How does a small helical protein grip a surface made of loops, where arginines and a lysine mingle with an aspartate, hydroxyl groups and exposed backbone? Such groups are comfortable in water, so a binder must offer partners that repay the water they lose. That is the problem posed to a 90-residue minibinder by this site on a Streptococcus deoxyribonuclease.

Target sequence: MIYRIGLVQNAINIRAQQAAEAEQARQETARLAAEQQQTRIVYVARNGTADVYWYSMENMPSNTRFDRVVSMTEADAIASGKRHTSKE

Starting binder, the first lead: MSAEEFIERVLRRQRKYSKDPEEYKIAKKFLNYLKEQGYVSLIRSILEGASPEEQEDFAEAMNEFLNELPNASEEEFEKIVEMLKKKYAS

Folding the sequences together gives this model.
Amino acid sequence: MIYRIGLVQNAINIRAQQAAEAEQARQETARLAAEQQQTRIVYVARNGTADVYWYSMENMPSNTRFDRVVSMTEADAIASGKRHTSKE
Amino acid sequence: MSAEEFIERVLRRQRKYSKDPEEYKIAKKFLNYLKEQGYVSLIRSILEGASPEEQEDFAEAMNEFLNELPNASEEEFEKIVEMLKKKYAS
């Protein structure tokens, strides 16, 4: 009986530790993504007024007026209310 | 240009540059829905208040919206429609 109770408590503790480690991993992934957004350059059509941004100019529609494409950090695009295109 | 010419221009561009015929069908259904719901008068009022450069920007914004439409959730769709109304209807 005491041995069985100790095994159950040990399993509970292992699951709690695994959950804590998973949460830390999610938080670290979020931090790295936020740092990447501060440095990653994205492209926005229509002199920066488009609602979506692109990671690569090669993926933009071929009829894009490229002389009206501007670059900015992904963080700046998101702060402006833009989102990543669904076409990348 | 007239609202009808605008719609035809947007559809022609969407057909020419769509990679997926099913996405073009969705774009066409949406524009037909706008006609049935009476939004042609909104398009007309936007065009009447716009310079030729602003009209081209509006056409490009519509094509941008249509490119994103097949992958938009219902909530995202309603937000995009409201933003278009605010941006171009005032």
């Amino acid at each position: 009986m005491i041995y069985r109770i100790g095994l159950v408590q040990n399993a509970i503790n292992i699951r709690a530790q695994q959950a804590a480690e998973a949460e830390q991993a999610r938080q670290e992934t979020a931090r790295l993504a936020a740092e990447q957004q501060q440095t990653r350059i994205v492209y926005v059509a229509r002199n920066g007024t488009a609602d979506v941004y692109w990671y690569s100019m090669e993926n933009m529609p071929s009829n894009t007026r490229f002389d009206r494409v501007v670059s900015m950090t992904e963080a700046d695009a998101i702060a402006s209310g833009k989102r990543h295109t669904s076409k990348e | 240009m007239s609202a009808e010419e605008f719609i035809e221009r947007v559809l022609r561009r969407q057909r020419k540059y769509s990679k997926d015929p099913e996405e073009y069908k969705i774009a066409k259904k949406f524009l037909n829905y706008l006609k049935e719901q009476g939004y042609v008068s909104l398009i007309r009022s936007i065009l009447e208040g716009a310079s030729p450069e602003e009209q081209e920007d509006f056409a490009e914004a519509m094509n941008e919206f249509l490119n994103e439409l097949p992958n938009a959730s219902e909530e995202e769709f309603e937000k995009i429609v409201e933003m278009l109304k605010k941006k171009y209807a005032s």

Every structure and binding effect here comes from computational prediction, not from measurement.

## Design 1: p.Tyr17Gln

Is p.Tyr17Gln likely to harm binding? Yes, it is predicted to be very harmful. In the current lead, Tyr17 on helix 1 rests against target Asn63. Glutamine is polar too but lacks the broad ring, which may be what this contact needs. The changed binder cannot be placed reliably on the target, so its contacts are unknown.

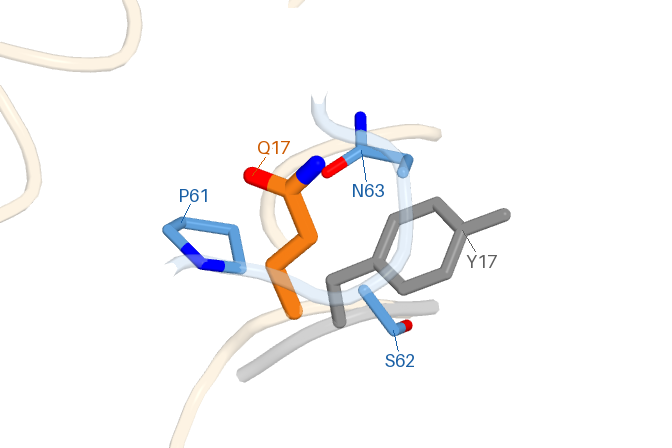
The p.Tyr17Gln change overlaid on the lead's pose, with the old side chain gray, the new one orange, and target Pro61, Ser62 and Asn63 blue. In every panel, a dashed line is a polar contact in that particular model; the description keeps to bonds found in a majority of the models.

## Design 2: p.Glu64Ala

What verdict would you give p.Glu64Ala? Unfavourable; predicted binding falls sharply. The binder's Glu64, on helix 4, forms a salt bridge with target Arg46, touches Ala50 and Val52, and hydrogen-bonds to the Asp51 backbone. Alanine removes an acid from beside that aspartate, but losing the polar bonds probably outweighs any relief. No dependable complex emerges.

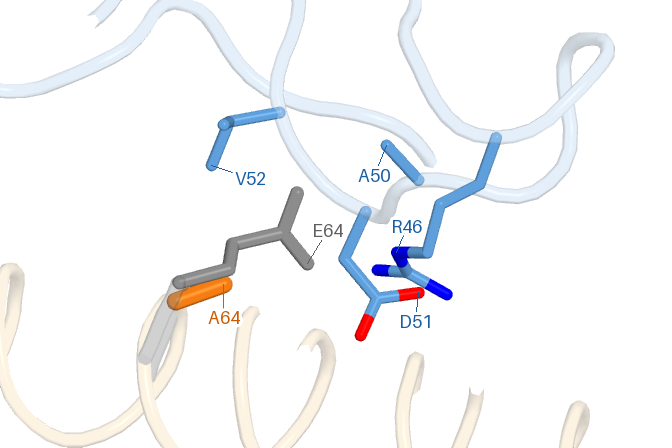
The p.Glu64Ala change overlaid near target Arg46, Ala50, Asp51 and Val52.

## Design 3: p.Glu60Arg

If the binder carried p.Glu60Arg, would it bind more strongly? No, binding is expected to weaken greatly. Glu60 on binder helix 4 lies against target Arg46 and Arg65 and pairs its charge with Arg65 and Arg68. Another arginine would presumably be repelled by this cluster, and the binder's placement becomes uncertain.

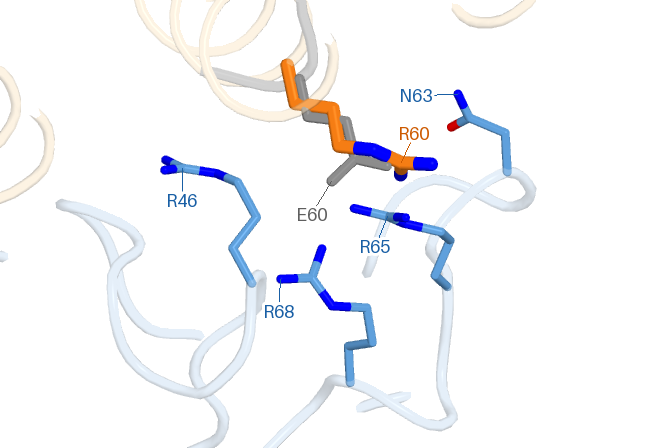
The p.Glu60Arg change overlaid near target Arg46, Asn63, Arg65 and Arg68.

## Design 4: p.Glu68Asp

Does p.Glu68Asp compromise binding relative to the current lead? Yes, predicted binding is weaker. Binder Glu68, also on helix 4, nestles against target Val52, Thr85 and Ser86, hydrogen-bonding to Thr85 and to Ser86, including its backbone. Aspartate keeps the charge but is one carbon shorter. Its contacts are unresolved, but the loss suggests that reach matters.

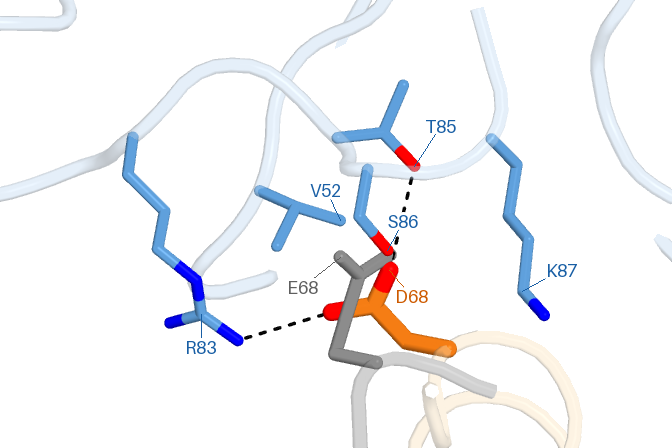
The p.Glu68Asp change beside target Val52, Arg83, Thr85, Ser86 and Lys87.

## Design 5: p.Glu53Gln

Could p.Glu53Gln weaken the interaction? Yes, severely, according to the prediction. Glu53 on binder helix 4 makes a salt bridge with target Arg65. Glutamine has nearly the same shape, yet the design finds no convincing fit, which points to the negative charge as the useful feature.

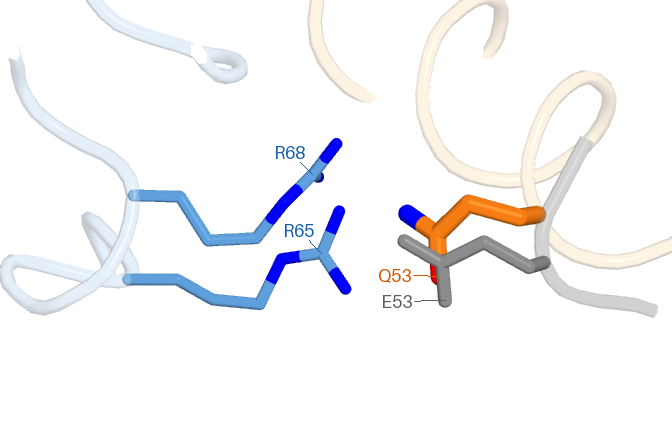
The p.Glu53Gln change overlaid near target Arg65 and Arg68.

## Design 6: p.Glu64Trp

Is p.Glu64Trp likely to be harmful? Yes, modelled binding is far poorer, with no trustworthy arrangement of the pair. Tryptophan could offer target Ala50 and Val52 more surface than glutamate does, but it cannot form the salt bridge to Arg46. Its bulk may also be hard to accommodate.

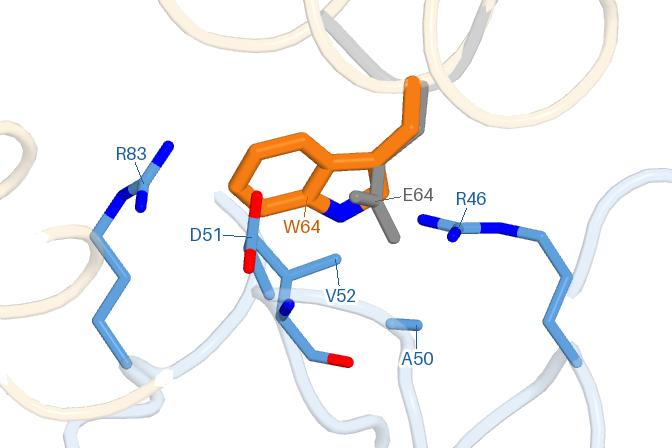
The p.Glu64Trp change overlaid near target Arg46, Ala50, Asp51, Val52 and Arg83.

## Design 7: p.Glu60Thr

How would you judge p.Glu60Thr? Unfavourably; computed binding drops steeply, and the pose is doubtful. Threonine is short and neutral, unable to replace glutamate's salt bridges to target Arg65 and Arg68. Merely avoiding repulsion here seems insufficient.

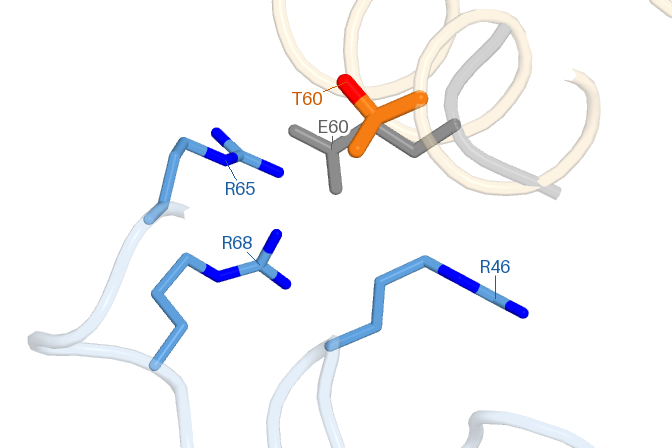
The p.Glu60Thr change overlaid near target Arg46, Arg65 and Arg68.

## Design 8: p.Glu64Gly

Would a binder carrying p.Glu64Gly hold more tightly? No, it is predicted to hold far more weakly, with no clear pose. Glycine leaves no side chain to meet target Arg46 or the Asp51 backbone. It may also loosen the helix, although helix-friendly alanine fares badly too, making the missing glutamate the simpler explanation.

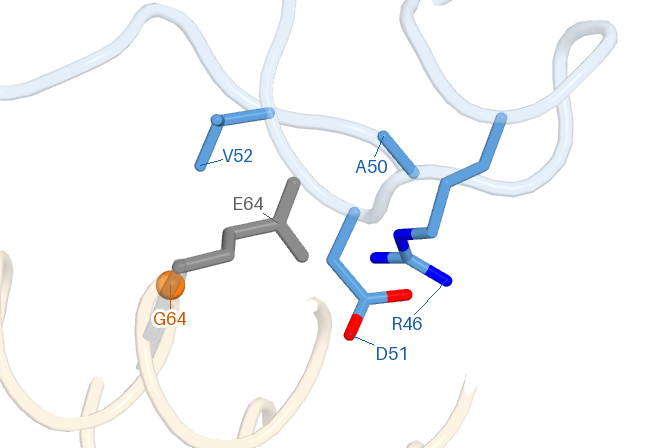
The p.Glu64Gly change overlaid near target Arg46, Ala50, Asp51 and Val52.

## Design 9: p.Lys87Glu

Does p.Lys87Glu compromise binding? Yes, it is predicted to bind less well than the current lead. The binder's Lys87, on helix 5, sits near the like-charged target Arg46, so an acid might seem a better match. However, the lysine also hydrogen-bonds to the backbone of target Thr49, and glutamate cannot act as the same donor. That may explain the loss, though the new contacts cannot be established.

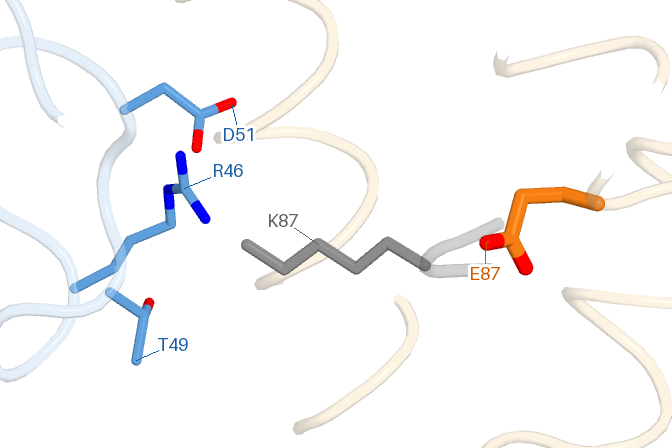
The p.Lys87Glu change overlaid near target Arg46, Thr49 and Asp51.

## Design 10: p.Glu68Ala

Could p.Glu68Ala weaken the interaction? Yes, a large loss is expected, and the binder has no settled position. Alanine's methyl group cannot reproduce glutamate's hydrogen bonds to target Thr85 and Ser86. The penalty exceeds that for aspartate, suggesting that even a shortened acid retains some value.

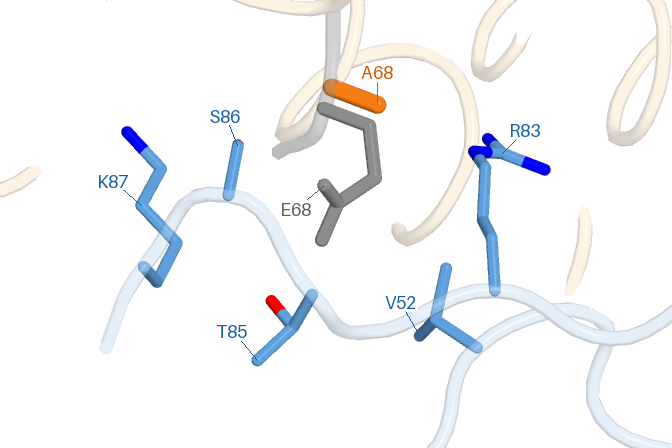
The p.Glu68Ala change overlaid near target Val52, Thr85 and Ser86.

## Design 11: p.Asp57Gly

Is p.Asp57Gly likely to hurt binding? Yes, the predicted harm is large. Asp57 on binder helix 4 forms a salt bridge with target Arg68. Glycine removes the charge and adds backbone flexibility, and either could account for the result. The modelled complex is too uncertain to say more.

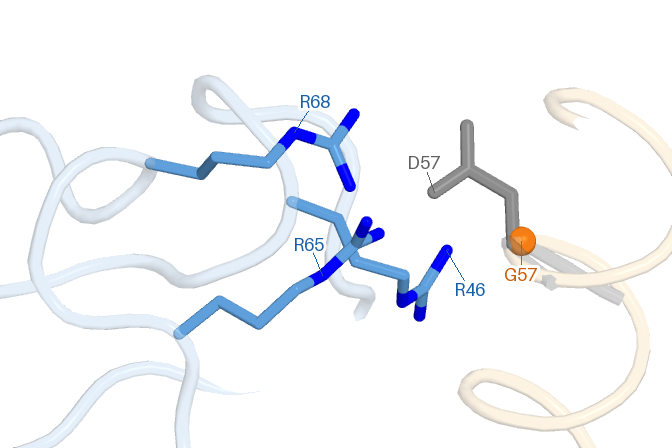
The p.Asp57Gly change overlaid near target Arg46, Arg65 and Arg68.

## Design 12: p.Glu68Ser

What is your verdict on p.Glu68Ser? Unfavourable; modelled binding goes far down, leaving no reliable contacts to inspect. Serine can hydrogen-bond, but it is uncharged and probably too short to reach target Thr85 and Ser86 as glutamate does.

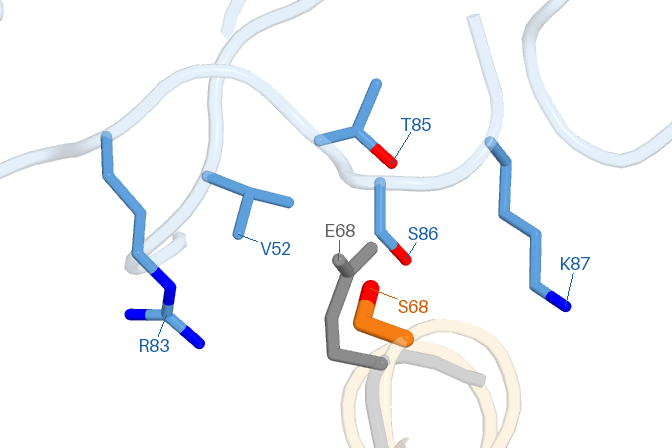
The p.Glu68Ser change overlaid near target Val52, Thr85 and Ser86.

## Design 13: p.Glu60Phe

With p.Glu60Phe, would binding get stronger? No, it is predicted to become much weaker. Aromatic rings can stack against arginine, but no credible pose supports that here. A ring appears to be a poor trade for glutamate's charge pairing with target Arg65 and Arg68.

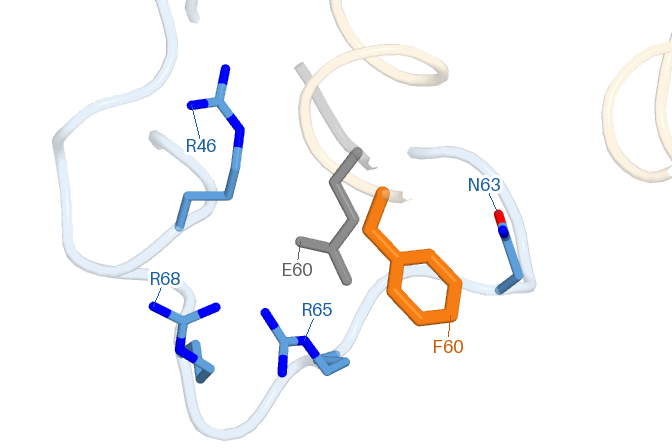
The p.Glu60Phe change overlaid near target Arg46, Asn63, Arg65 and Arg68.

## Design 14: p.Glu60Ile

Does p.Glu60Ile compromise the current lead's binding? Yes, the computed loss is heavy and the placement unreliable. Isoleucine offers only hydrocarbon where glutamate meets the target's arginines. Basic, polar, aromatic and aliphatic replacements all fare poorly here, implicating the lost carboxylate.

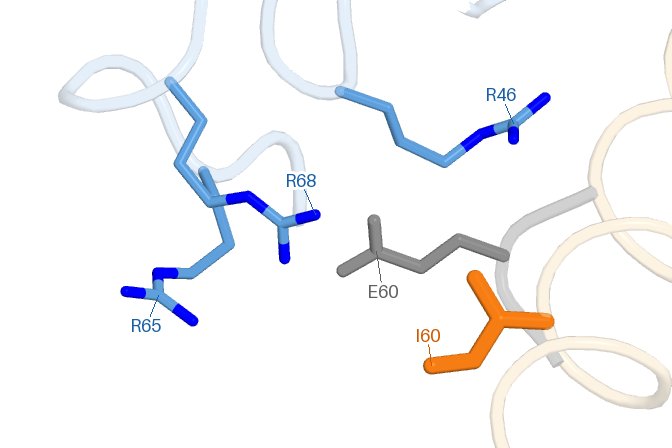
The p.Glu60Ile change beside target Arg46, Arg65 and Arg68.

## Design 15: p.Glu68Val

Could p.Glu68Val loosen the hold on the target? Yes, it is expected to loosen it greatly. Valine might suit target Val52, but its side chain cannot hydrogen-bond to Thr85 or Ser86. No well-defined complex results, and nonpolar contact alone seems inadequate.

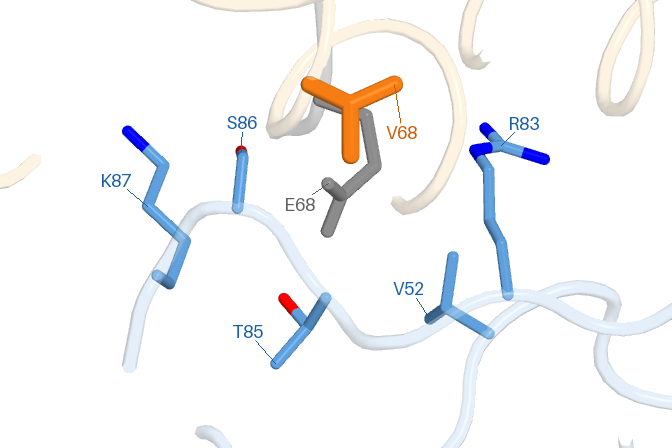
The p.Glu68Val change overlaid near target Val52, Thr85 and Ser86.

## Design 16: p.Phe65Gln

Is p.Phe65Gln likely to be harmful? No, it is predicted to be highly beneficial, and this design replaces the start as the current lead. Phe65 on binder helix 4 has no consistent contact with the target, whereas glutamine hydrogen-bonds to target Asp51. Its amide plausibly gives that acid a partner that the ring cannot supply.

Other contacts shift as well. Binder Asp57 now touches target Arg46, while binder Glu60 loses its salt bridge to target Arg68, binder Glu64 its contact with target Ala50, and binder Asn71 its hydrogen bond to target Ser86. The gain may therefore reflect a slightly different seating along with the new bond.

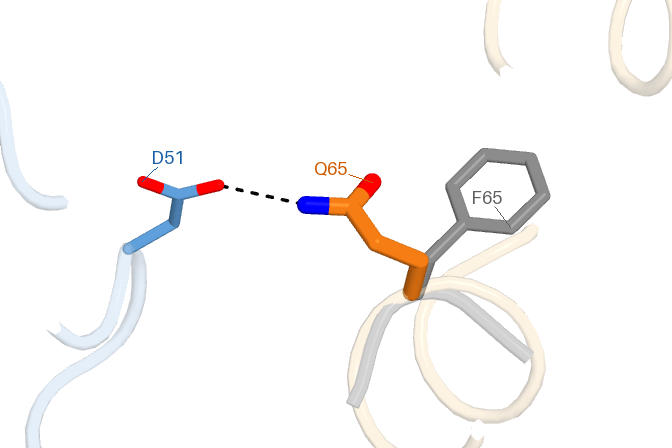
The p.Phe65Gln change beside target Asp51.

## Design 17: p.Glu68Leu

What verdict would you give p.Glu68Leu, added to the lead carrying Gln65? Unfavourable; predicted binding plunges. In this lead, Glu68 still touches target Val52 and hydrogen-bonds to Thr85 and Ser86. Leucine comes closer to glutamate's size than valine does but has no polar tip, which probably explains the loss. Its own contacts remain undetermined.

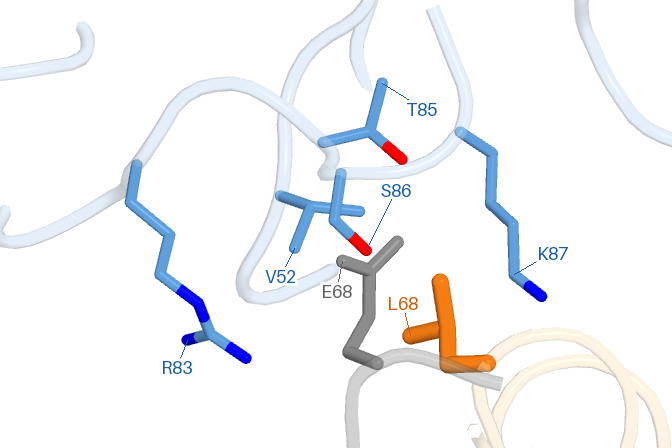
The p.Glu68Leu change beside target Val52, Thr85 and Ser86.

## Design 18: p.Glu75Lys

If the current lead carried p.Glu75Lys, would its binding get stronger? Yes, it is predicted to strengthen, and the change is kept alongside Gln65. Neither side chain at this helix 5 position makes a lasting contact with the target. Elsewhere, binder Glu23 settles against target Lys87, and the binder's own Lys87 gains a salt bridge to target Asp51. The effect seems indirect, and the contacts do not reveal how it arises.

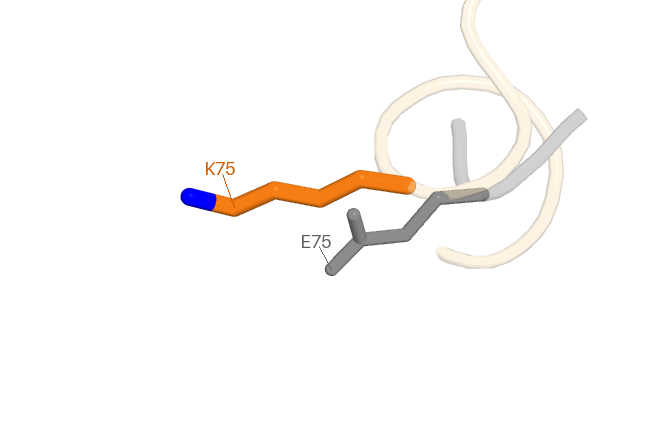
The p.Glu75Lys change, with no target residue close enough to draw.

## Design 19: p.Asp57Asn

Does p.Asp57Asn compromise binding relative to the current lead? Yes, predicted binding is far worse, so the change is dropped. Binder Asp57 now forms salt bridges with target Arg46 and Arg68. Asparagine preserves its size without its charge, and the pose becomes unreliable. Together with the glycine result, this suggests that the charge is what counts.

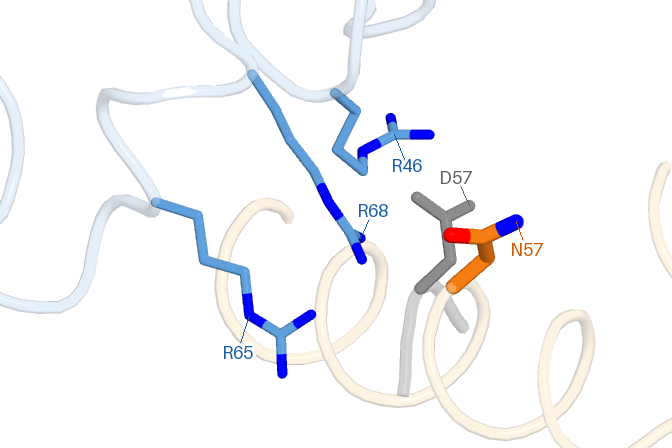
The p.Asp57Asn change beside target Arg46, Arg65 and Arg68.

## What this target wants

The best design in the series carries p.Phe65Gln+p.Glu75Lys and is predicted to bind far better than the start, with a confidently modelled interface.

Its sequence: MSAEEFIERVLRRQRKYSKDPEEYKIAKKFLNYLKEQGYVSLIRSILEGASPEEQEDFAEAMNEQLNELPNASEKEFEKIVEMLKKKYAS

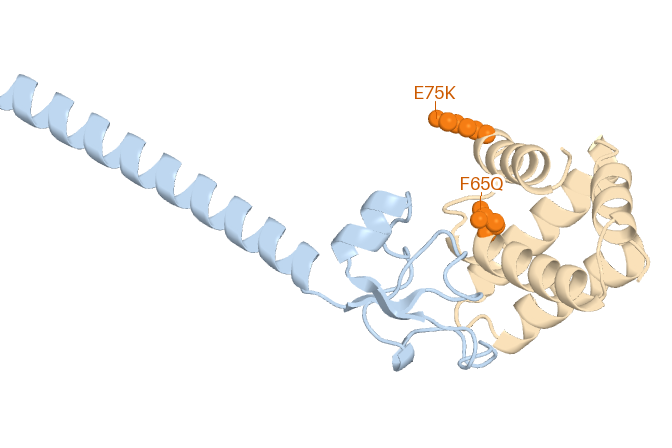
The whole final complex, with the target pale blue, the binder pale orange and the side chains that differ from the start as orange spheres.

The predictions favor an acidic face on binder helix 4, with Glu53, Asp57, Glu60 and Glu64 meeting target Arg46, Arg65 and Arg68. At binder position 68 they favor glutamate, apparently for its ability to reach and hydrogen-bond with target Thr85 and Ser86. Target Asp51 is best served by glutamine at binder position 65 and lysine at 87. Binder Tyr17 is worth keeping against target Asn63, and lysine is preferred to glutamate at binder position 75 for reasons that remain unclear. Binder Glu23 and Asn67 contact target Lys87, but their importance is untested.

The predictions argue against neutralizing, shortening or reversing the helix 4 acids where these changes are tried, even with look-alike amides, and against trading them for hydrophobic bulk. They also caution against removing a residue just because a like charge is nearby, since binder Glu64 and Lys87 each have such a neighbour and still outperform their replacements.